Target, an ArsR family transcriptional regulator from Streptomyces (possibly just one domain of it): MTKLRERKNNRKAVLRFLYGAVEHNRPEVSGSALRAELGLPDEDLFAACVYLADDGLINVEWTSHRTPAAVSLTHDGIRLMEEREEEGEEGEEREIQE
Starting binder, an antibody Fv: VH: QVQLVQSGAEVKKPGASVKVSCKASGYTSYVYLIHWVRQAPGQGLEYMGWILLNGDITNYAQKFQGRVTMTRDTSISTVYMEVRRLRSDDTAVYYCATFNVRNGVWGQGTLVTVSS VL: DIVMTQSPSSLSASVGDRVTITCRASQNIDDELHWYQHEPGKAPKLLIYAASVLAGGVTSRFSGSGSGTDFTLTISTLQPEDFATYYCLQREDLIGTFGGGTKVDIK

The two are predicted to dock like this:
């Protein structure tokens, strides 16, 4: 797996985890829950969260150690995930399963 | 809408420092990275780095590591970009920007002239 | 660092011409390539993001294509207001990189 594909997969994993939390009426998750679920090295989690925040898809409160303390989807992030859920029912498999 | 307003033009001597401000106003409740880009006369755009508005986290392009410092003052929604040990080739227009594709904005630019 | 090589550095064309500008990345950046228009004295303006997606309010004369390392910006029918310098920007990693720019002069 290339570094580019790893970074893309990490970003998708963050978004999916947060969207699952929204569906269970938990709009904000702790950074520790996100870290435990994804099992990523801290630098990879940092990079994914910075990327998604810069894209306007998540809100991040940061610890003093460059790790997330609290993370939530923005309105745009929720809308993106709703669109991907509809596409996934029809054909998202082609992007993820390569 | 977000607006980015930068401080005015500056003239500096080699060896000095310059600190350019970038004030965000309007709809600023989102988490932002504020990016800095410069353009020297007759040259292209050059990416410098970013600062996270809601935290004191920065990242600099390798060329500027060690000479550039970005800071913020959240009480006035302002970020600063400082270039130390100025050289004549630091003469440029400096821009702050957000890169969100739906709400991306650029400041008006700040001309910094470095001359002896 | 990801190096963006943009060509040509300048070109002259007549109103109505089809213009193409290319960027090559030193490594695979997937579709994380964006195109900006820059007029002297103004801030840069986003034209195309994610290689091929037209930014809001941008005329459909502009289009983008490519993925991986090779990318193209096309102006289908050059207009007098398209006189400007065009830049590609990669943002696949945390630090962006601009191409060298292409100055488009109208004959």
């Amino acid at each position: 797996m290339t570094k580019l594909r790893e970074r893309k997969n990490n970003r998708k994993a963050v978004l999916r985890f947060l969207y699952g939390a929204v569906e269970h009426n938990r709009p904000e998750v702790s950074g520790s829950a996100l870290r435990a679920e994804l099992g990523l090295p801290d630098e990879d989690l940092f990079a994914a969260c910075v990327y998604l925040a810069d894209d306007g898809l998540i809100n991040v409160e940061w610890t003093s150690h460059r790790t997330p303390a609290a993370v939530s989807l923005t309105h745009d992030g929720i809308r993106l995930m709703e669109e991907r859920e509809e596409e996934g029912e029809e054909g998202e498999e082609r992007e993820i399963q390569e | 809408q977000v607006q980015l307003v930068q401080s005015g033009a500056e003239v500096k001597k080699p060896g000095a420092s310059v600190k350019v401000s970038c004030k965000a106003s309007g709809y600023t409740s989102y988490v932002y990275l504020i990016h800095w880009v410069r353009q020297a006369p007759g040259q292209g755009l050059e990416y410098m780095g970013w600062i996270l508005l809601n935290g004191d986290i920065t990242n600099y392009a390798q060329k500027f590591q060690g000479r550039v410092t970005m800071t913020r003052d959240t009480s006035i929604s302002t970020v600063y970009m400082e270039v130390r040990r100025l050289r004549s080739d630091d003469t440029a227009v400096y821009y702050c920007a957000t890169f969100n594709v739906r709400n991306g904005v650029w400041g008006q630019g700040t001309l910094v002239t470095v001359s002896s | 660092d990801i190096v963006m090589t943009q060509s040509p550095s300048s070109l002259s064309a007549s109103v109505g011409d089809r213009v193409t500008i290319t960027c090559r990345a030193s490594q695979n950046i997937d579709d994380e390539l964006h195109w900006y228009q820059h007029e002297p004295g103004k801030a840069p303006k986003l034209l195309i993001y994610a290689a091929s997606v037209l930014a809001g309010g941008v005329t459909s004369r502009f289009s983008g294509s490519g993925s991986g390392t090779d990318f193209t910006l096309t102006i289908s029918t050059l207009q007098p207001e398209d006189f400007a310098t065009y830049y590609c920007l990669q943002r696949e990693d945390l630090i962006g990189t601009f191409g060298g720019g292409t100055k488009v002069d109208i004959k």

Nothing here was measured at the bench: the structures and the binding effects alike are computed predictions. Numbering runs sequentially along each chain. Binder residues carry a VH or VL label; residues without one are the target's.

The site is mostly helical, with a greasy patch (F46, A47, V50, plus W62 on a strand), a basic stretch (R7, K8, R11) and an acidic one (D54, D55, D76). In the starting model, VH W50, L52 and I57 in CDR-H2 covered the greasy patch. VL D30, E32 and E92 lay along the basic stretch, with E32 also hydrogen-bonded to Y51. VH H35, VH R102 and VL R91 met the acids. Each step below was tried on the current lead, which at first is the starting design.

Step 1 was VL L94V, in CDR-L3. The predicted binding outcome, with the current lead as the point of comparison, was a loss, so L94 stayed. L94 had packed against A47 and V50; the valine kept only A47. The likely reason is size: a shorter side chain covers less of a greasy surface.

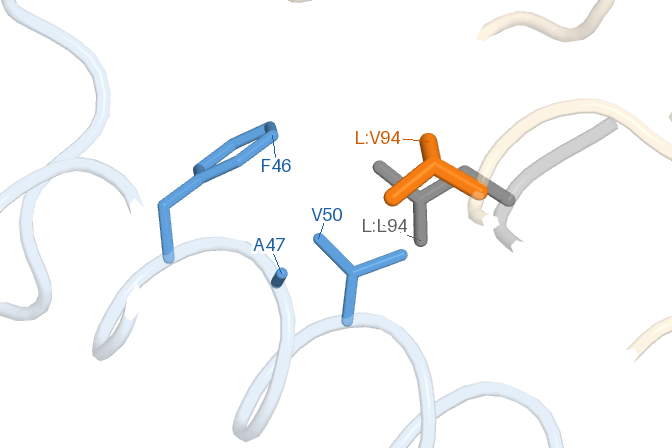
Close-up of VL L94V, with the old side chain in gray, the new one in orange and target residues F46, A47 and V50 in blue. The close-ups each come from a single predicted structure, whose polar contacts are dashed; the description keeps to bonds found in a majority of the models.

Step 2 paired two CDR-H2 swaps, VH W50Y + I57M. Together, within the binding region, they were predicted to disfavor binding to the target, and the lead was unchanged. W50 had covered F46 and V50, while I57 touched F46, W62 and R66. The variant's placement was too uncertain to read new contacts. Disturbing two greasy contacts at once may be the problem, but the pair can't be split.

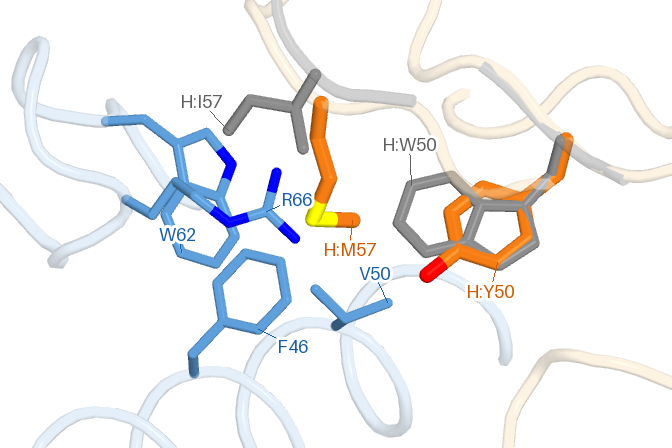
Close-up of VH W50Y and I57M laid onto the earlier design's pose, with target residues F46, V50, W62 and R66.

Step 3 was VL E32I, in CDR-L1. The predicted effect on binding, judged against the current lead, was a large reduction, and E32 was kept. The glutamate had hydrogen-bonded to Y51 and packed against it. Isoleucine can't make a side-chain hydrogen bond and carries no charge to offer nearby R11, which probably explains the drop. The model gave no reliable placement for the variant.

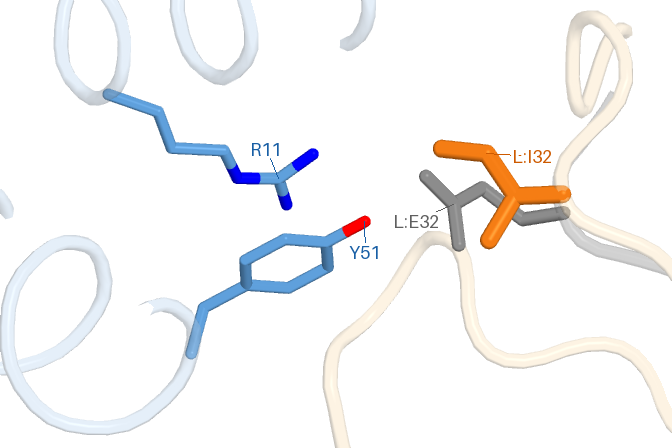
Close-up of VL E32I laid onto the earlier design's pose, with target residues R11 and Y51.

Step 4 combined VH L33A (CDR-H1) + L52W (CDR-H2). Predicted affinity: a decline from the current lead, so neither was carried forward. A33 nearly lost the contact L33 had made with D54. W52 held on to W62 and added V50 and A53, yet VL D30 let go of L4 and VL E32 ended up near D55, acid beside acid. The extra aromatic contact evidently didn't make up for the rest, though the two swaps' shares are unknown.

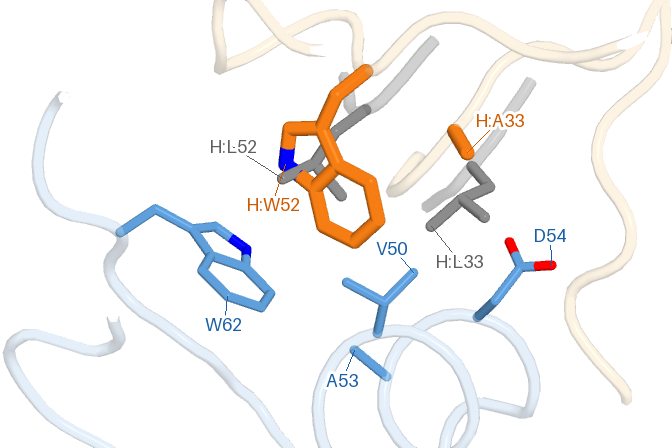
Close-up of VH L33A and L52W, with target residues V50, A53, D54 and W62.

Step 5 was VH N100G, in CDR-H3. Its predicted effect on binding was null, so the lead stood. N100 had only grazed D54, D55 and G56. G100 made a backbone-to-backbone hydrogen bond with D54, and new salt bridges appeared from VL D31 to K8 and from VL E32 to K8 and R11. The contacts look richer, and they don't explain why the ranking hardly moved.

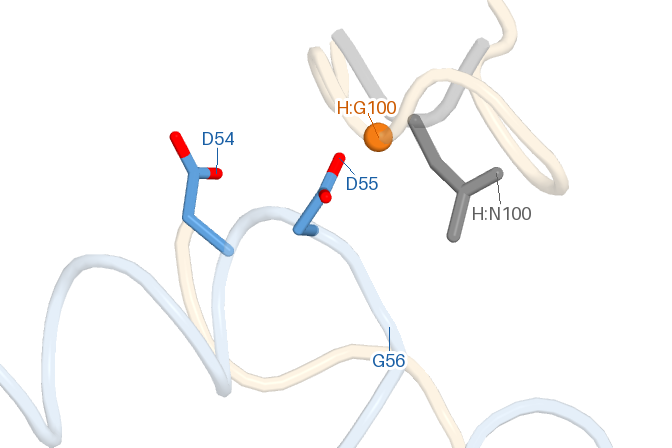
Close-up of VH N100G, with target residues D54, D55 and G56.

Step 6 put VH N100L + R102Q together in CDR-H3. Following the two swaps, predicted binding to the target was greatly reduced, and the lead stayed put. R102 had formed a salt bridge with D76; glutamine is neutral and can't. That is a plausible cause, but N100L came along with it, and the variant's pose was too unsure to settle the matter.

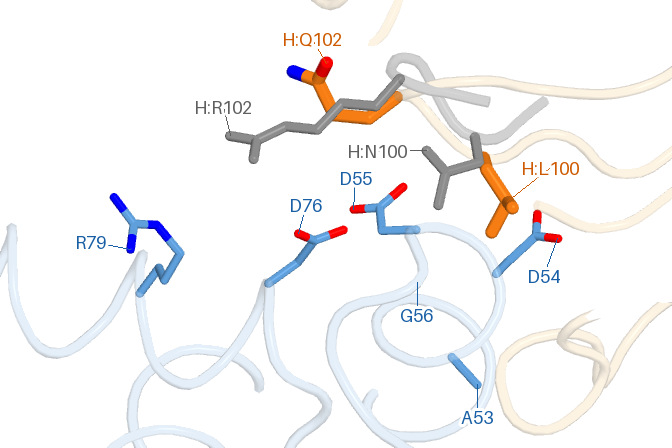
Close-up of VH N100L and R102Q, with target residues A53, D54, D55, G56, D76 and R79.

Step 7 was VH G55A, in CDR-H2. The predicted binding outcome against the current lead was a gain, and A55 was carried forward. G55 had no lasting contact with the target, whereas the alanine's methyl group packed against W62. A small greasy addition beside a tryptophan is a sensible reason. VH R102 also packed against D76, and VL E32 picked up salt bridges with K8 and R11.

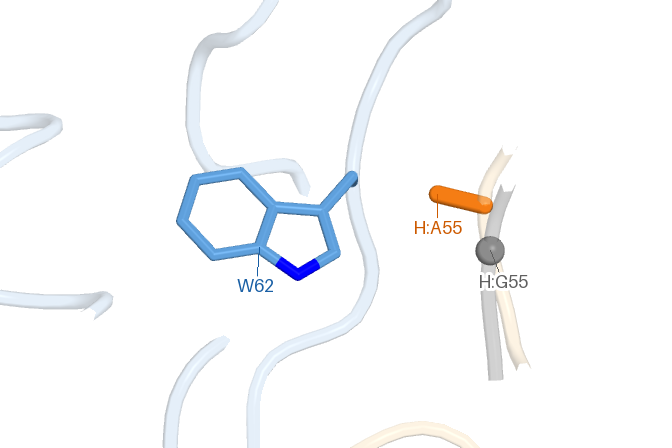
Close-up of VH G55A, with target residue W62.

Step 8 was VH N54S (CDR-H2) + R102L (CDR-H3). In this part of the binder the pair was predicted to disfavor binding, so the lead kept both originals. N54's side chain had hydrogen-bonded to the backbone of V60; S54 only brushed V60 and W62. R102 had a salt bridge with D76 and a hydrogen bond to the backbone of D55, and L102 merely packed on D76. Lost polar contacts probably matter, but which swap cost more is open.

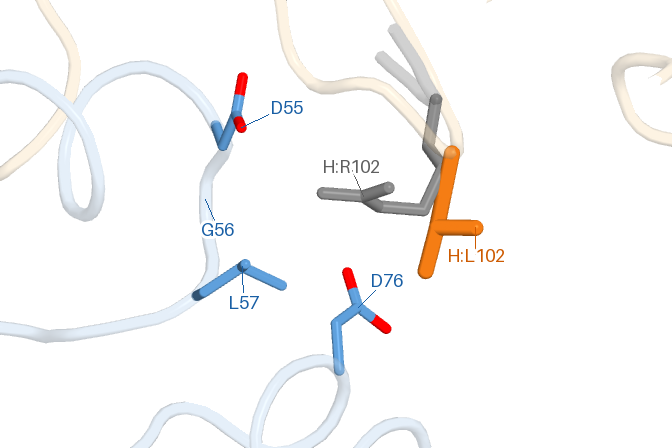
Close-up of VH R102L, with target residues D55, G56, L57 and D76.

Step 9 was VL D30L, in CDR-L1. Judged against the current lead, its predicted effect on binding was a reduction, and D30 remained. The aspartate had touched L4 and K8 and formed a salt bridge with K8. Leucine kept L4 alone. Giving up a negative charge next to a lysine is the likely cost.

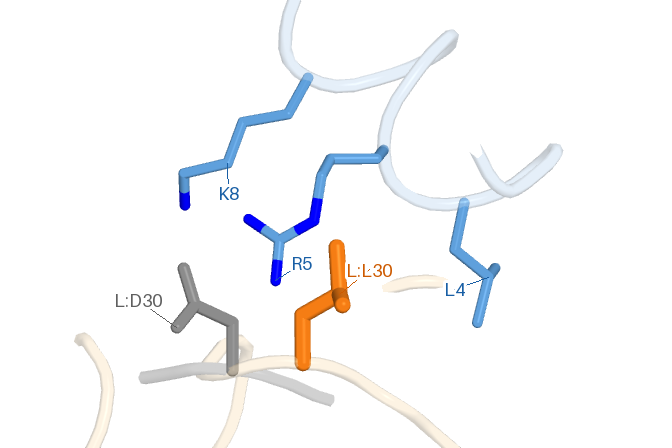
Close-up of VL D30L, with target residues L4, R5 and K8.

Step 10 tried VL E32I again, now on the lead carrying VH A55. Predicted affinity: a steep decline from the current lead, so E32 stayed. By now the glutamate was bridging K8 and R11 as well as holding Y51, and a neutral isoleucine can replace none of those polar contacts. Again the variant had no trustworthy pose.

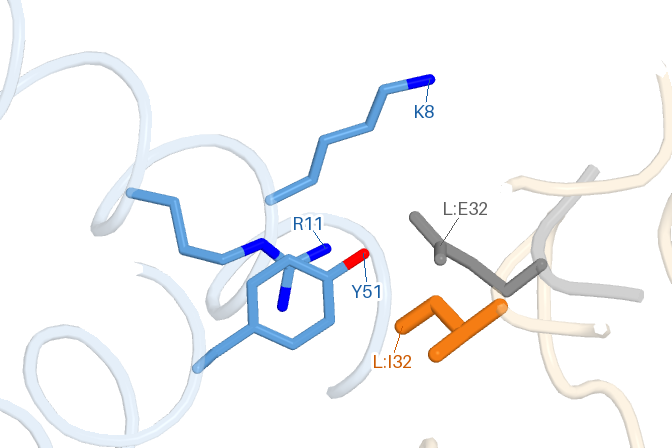
Close-up of VL E32I on the later lead, with target residues K8, R11 and Y51.

Step 11 was VL R91V, in CDR-L3. Its effect on binding was predicted to be unfavorable, and R91 was retained. The arginine had salt bridges with D54 and D55; the valine made no lasting contact. Two acids facing an uncharged side chain have lost their partner, which fits the result.

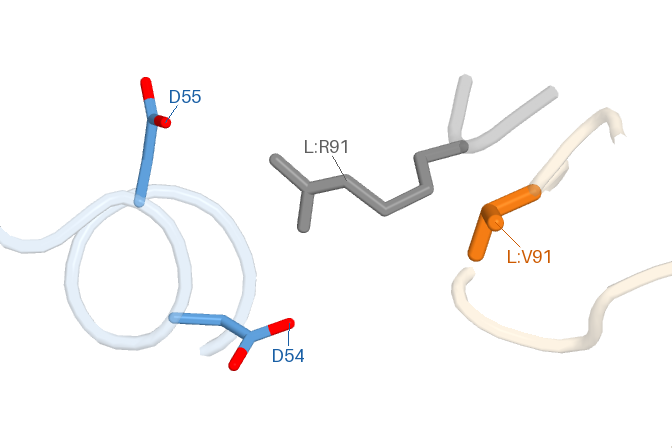
Close-up of VL R91V, with target residues D54 and D55.

Step 12 was VL L94D, in CDR-L3. Following this swap, predicted binding was greatly reduced, so L94 stayed in the lead. Its packing on A47 and V50 vanished, and the aspartate found nothing lasting in exchange. VH N100 did gain D55, but VH R102 lost its salt bridge with D76 and its hydrogen bond to D55's backbone. A charged group suits a greasy patch badly, the probable root of it.

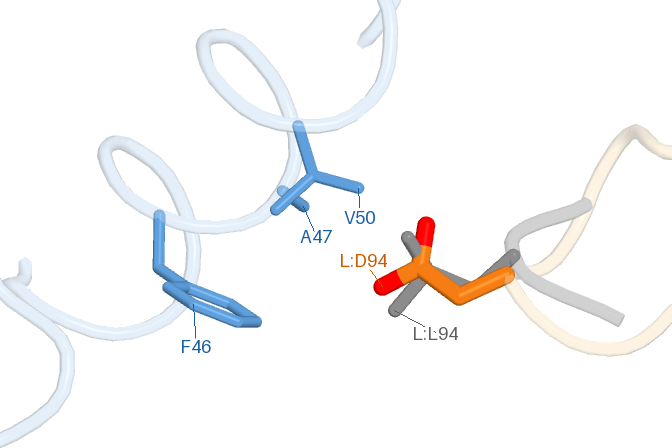
Close-up of VL L94D, with target residues F46, A47 and V50.

Step 13 was VH Y30K (CDR-H1) + VL E32I (CDR-L1). The predicted binding outcome, compared with the current lead, was a heavy loss, and neither was kept. Y30 had only skimmed N59, while E32 held K8, R11 and Y51. E32I had fared just as badly alone, so it may account for much of this; what Y30K did can't be told, since the pose was unreliable.

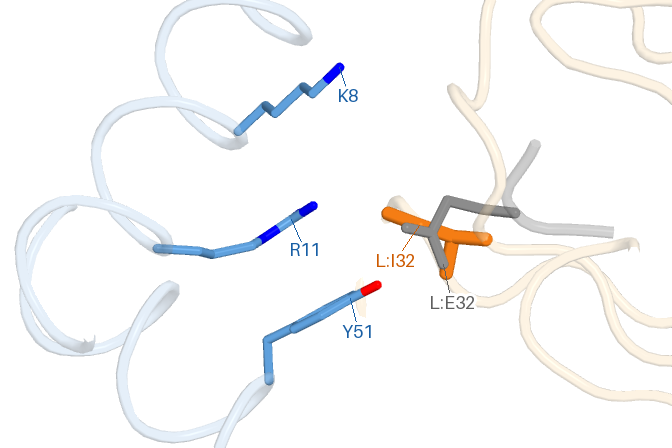
Close-up of VL E32I from the pair with VH Y30K, with target residues K8, R11 and Y51.

Step 14 was VH V31L, in CDR-H1. It was predicted to have a neutral influence on binding, and V31 stayed. Neither side chain had a steady contact with the target, which fits a flat result. Two polar contacts elsewhere dropped out, VH R102 to D55's backbone and VL E32 to R11, without visibly shifting the ranking.

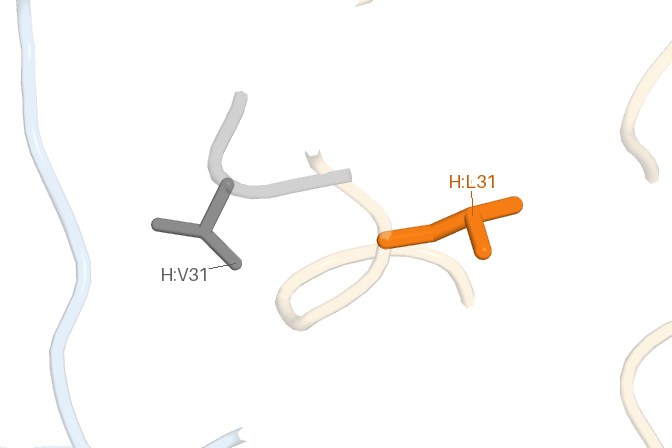
Close-up of VH V31L, with the old binder laid onto the new pose and no target residue near enough to be drawn.

Step 15 was VH R102K, in CDR-H3. Against the current lead, the predicted effect on binding was neutral, so R102 was kept. Lysine preserved the positive charge and the salt bridge with D76, likely why little changed. It lost the hydrogen bond to D55's backbone and sat close to R79, like charge near like. VL E32's bridge to K8 also went.

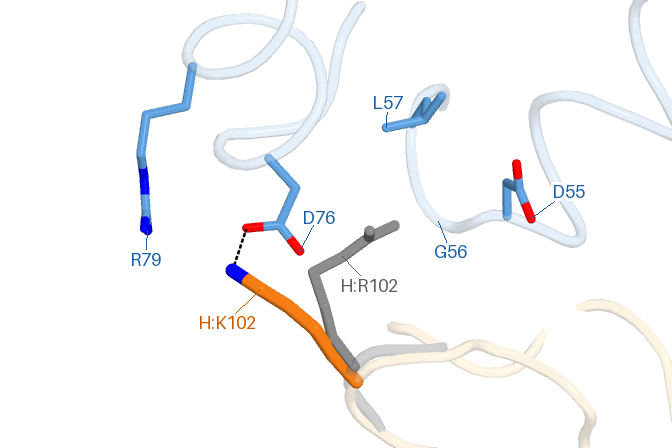
Close-up of VH R102K, with target residues D55, G56, L57, D76 and R79.

Step 16 joined two CDR3 swaps, VH V101P + VL R91K. Predicted affinity: an improvement over the current lead, and both were carried forward. V101 had barely met D55, and P101 packed against it. K91 kept the salt bridge with D54 but dropped the one with D55. Retaining a positive charge at VL 91 probably helped the pair hold up, but the gain can't be assigned to either swap.

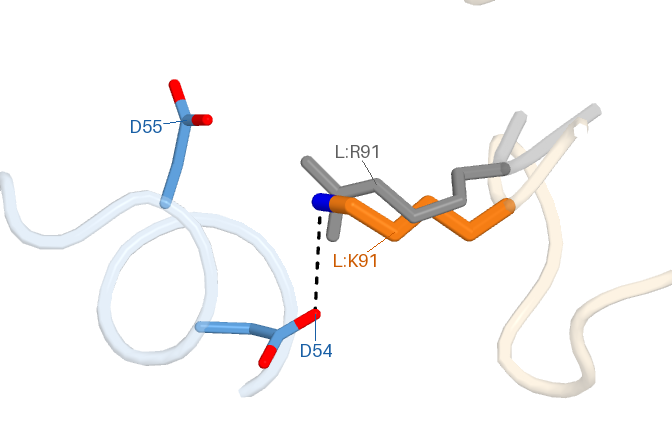
Close-up of VL R91K, with target residues D54 and D55.

Step 17 was VH L52I, in CDR-H2. Its effect on binding was predicted to be favorable, and I52 joined the lead. Both side chains packed on W62, and VH Y32 lost its contacts with N59. The listed contacts therefore don't explain the gain; a slightly better fit of the branched side chain is possible but unproven.

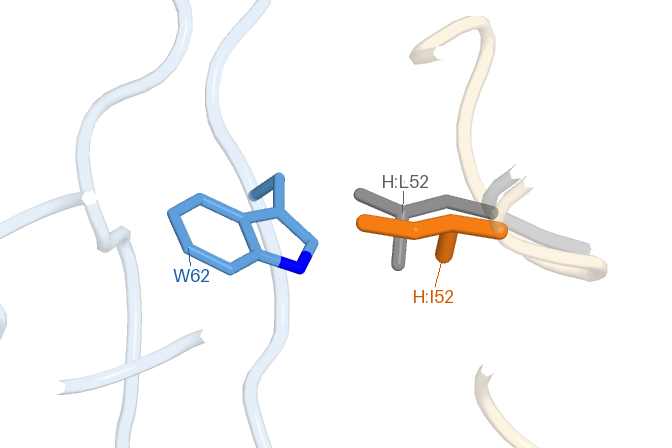
Close-up of VH L52I, with target residue W62.

Step 18 was VL D30Y, in CDR-L1. Following it, predicted binding to the target was reduced, and D30 stayed. Tyrosine touched L4, R5 and K8 and hydrogen-bonded to R5's backbone, but the salt bridge with K8 was gone. VL E92 also lost R7, VL N28 lost L4 and VH L33 lost V50. As with leucine here, the missing negative charge is the likeliest reason.

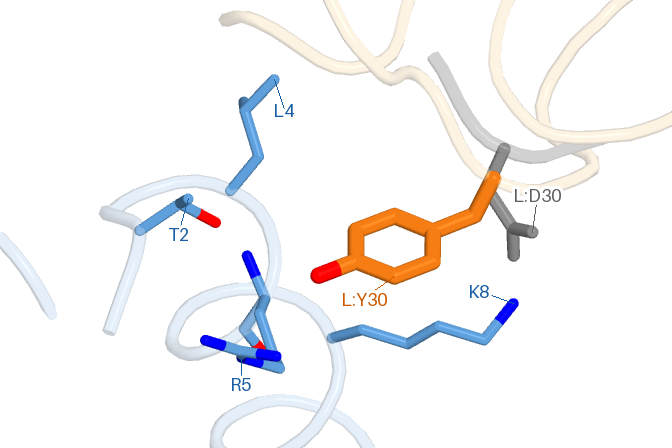
Close-up of VL D30Y, with target residues T2, L4, R5 and K8.

That leaves the lead from step 17 as the best overall, predicted to be far better than the start. It carries VH L52I + G55A + V101P and VL R91K: VH: QVQLVQSGAEVKKPGASVKVSCKASGYTSYVYLIHWVRQAPGQGLEYMGWIILNADITNYAQKFQGRVTMTRDTSISTVYMEVRRLRSDDTAVYYCATFNPRNGVWGQGTLVTVSS VL: DIVMTQSPSSLSASVGDRVTITCRASQNIDDELHWYQHEPGKAPKLLIYAASVLAGGVTSRFSGSGSGTDFTLTISTLQPEDFATYYCLQKEDLIGTFGGGTKVDIK

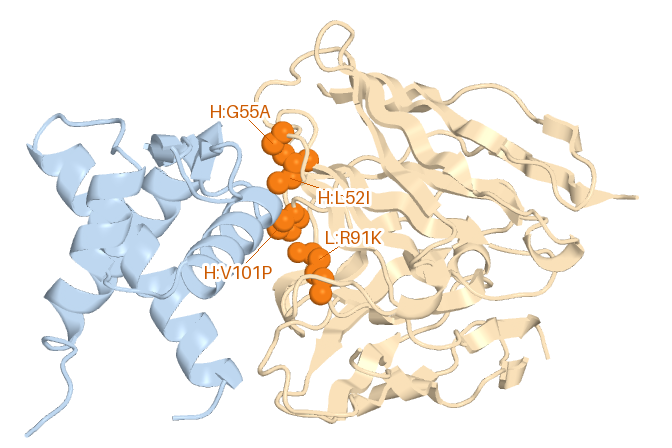
The whole final complex, with the target in pale blue, the binder in pale orange and the side chains that differ from the start as orange spheres.

So what do the predictions favor against this target? Opposite K8, R11 and Y51, acids in CDR-L1: VL E32 looks the least replaceable, since isoleucine failed badly every time, and VL D30 lost out to both a greasy and an aromatic residue. Against A47 and V50, a full-sized greasy side chain at VL 94; valine was too little and aspartate far worse. Facing D54, a positive charge at VL 91: valine hurt, while lysine sat in a winning pair. Facing D76, a positive charge at VH 102, where lysine matched arginine; the neutral replacements lost, though only alongside other swaps.

Around W62, small or medium greasy residues at VH 55 and 52 did well. Tryptophan at VH 52 was tried only with L33A, so it isn't ruled out. VH W50 and I57 are best left alone for now, on the evidence of one paired test. VH 31 and 100 look tolerant of the single swaps tried. Above all, avoid burying charge against the greasy patch or stripping it from the salt bridges, and don't expect a longer contact list to mean a better predicted binder.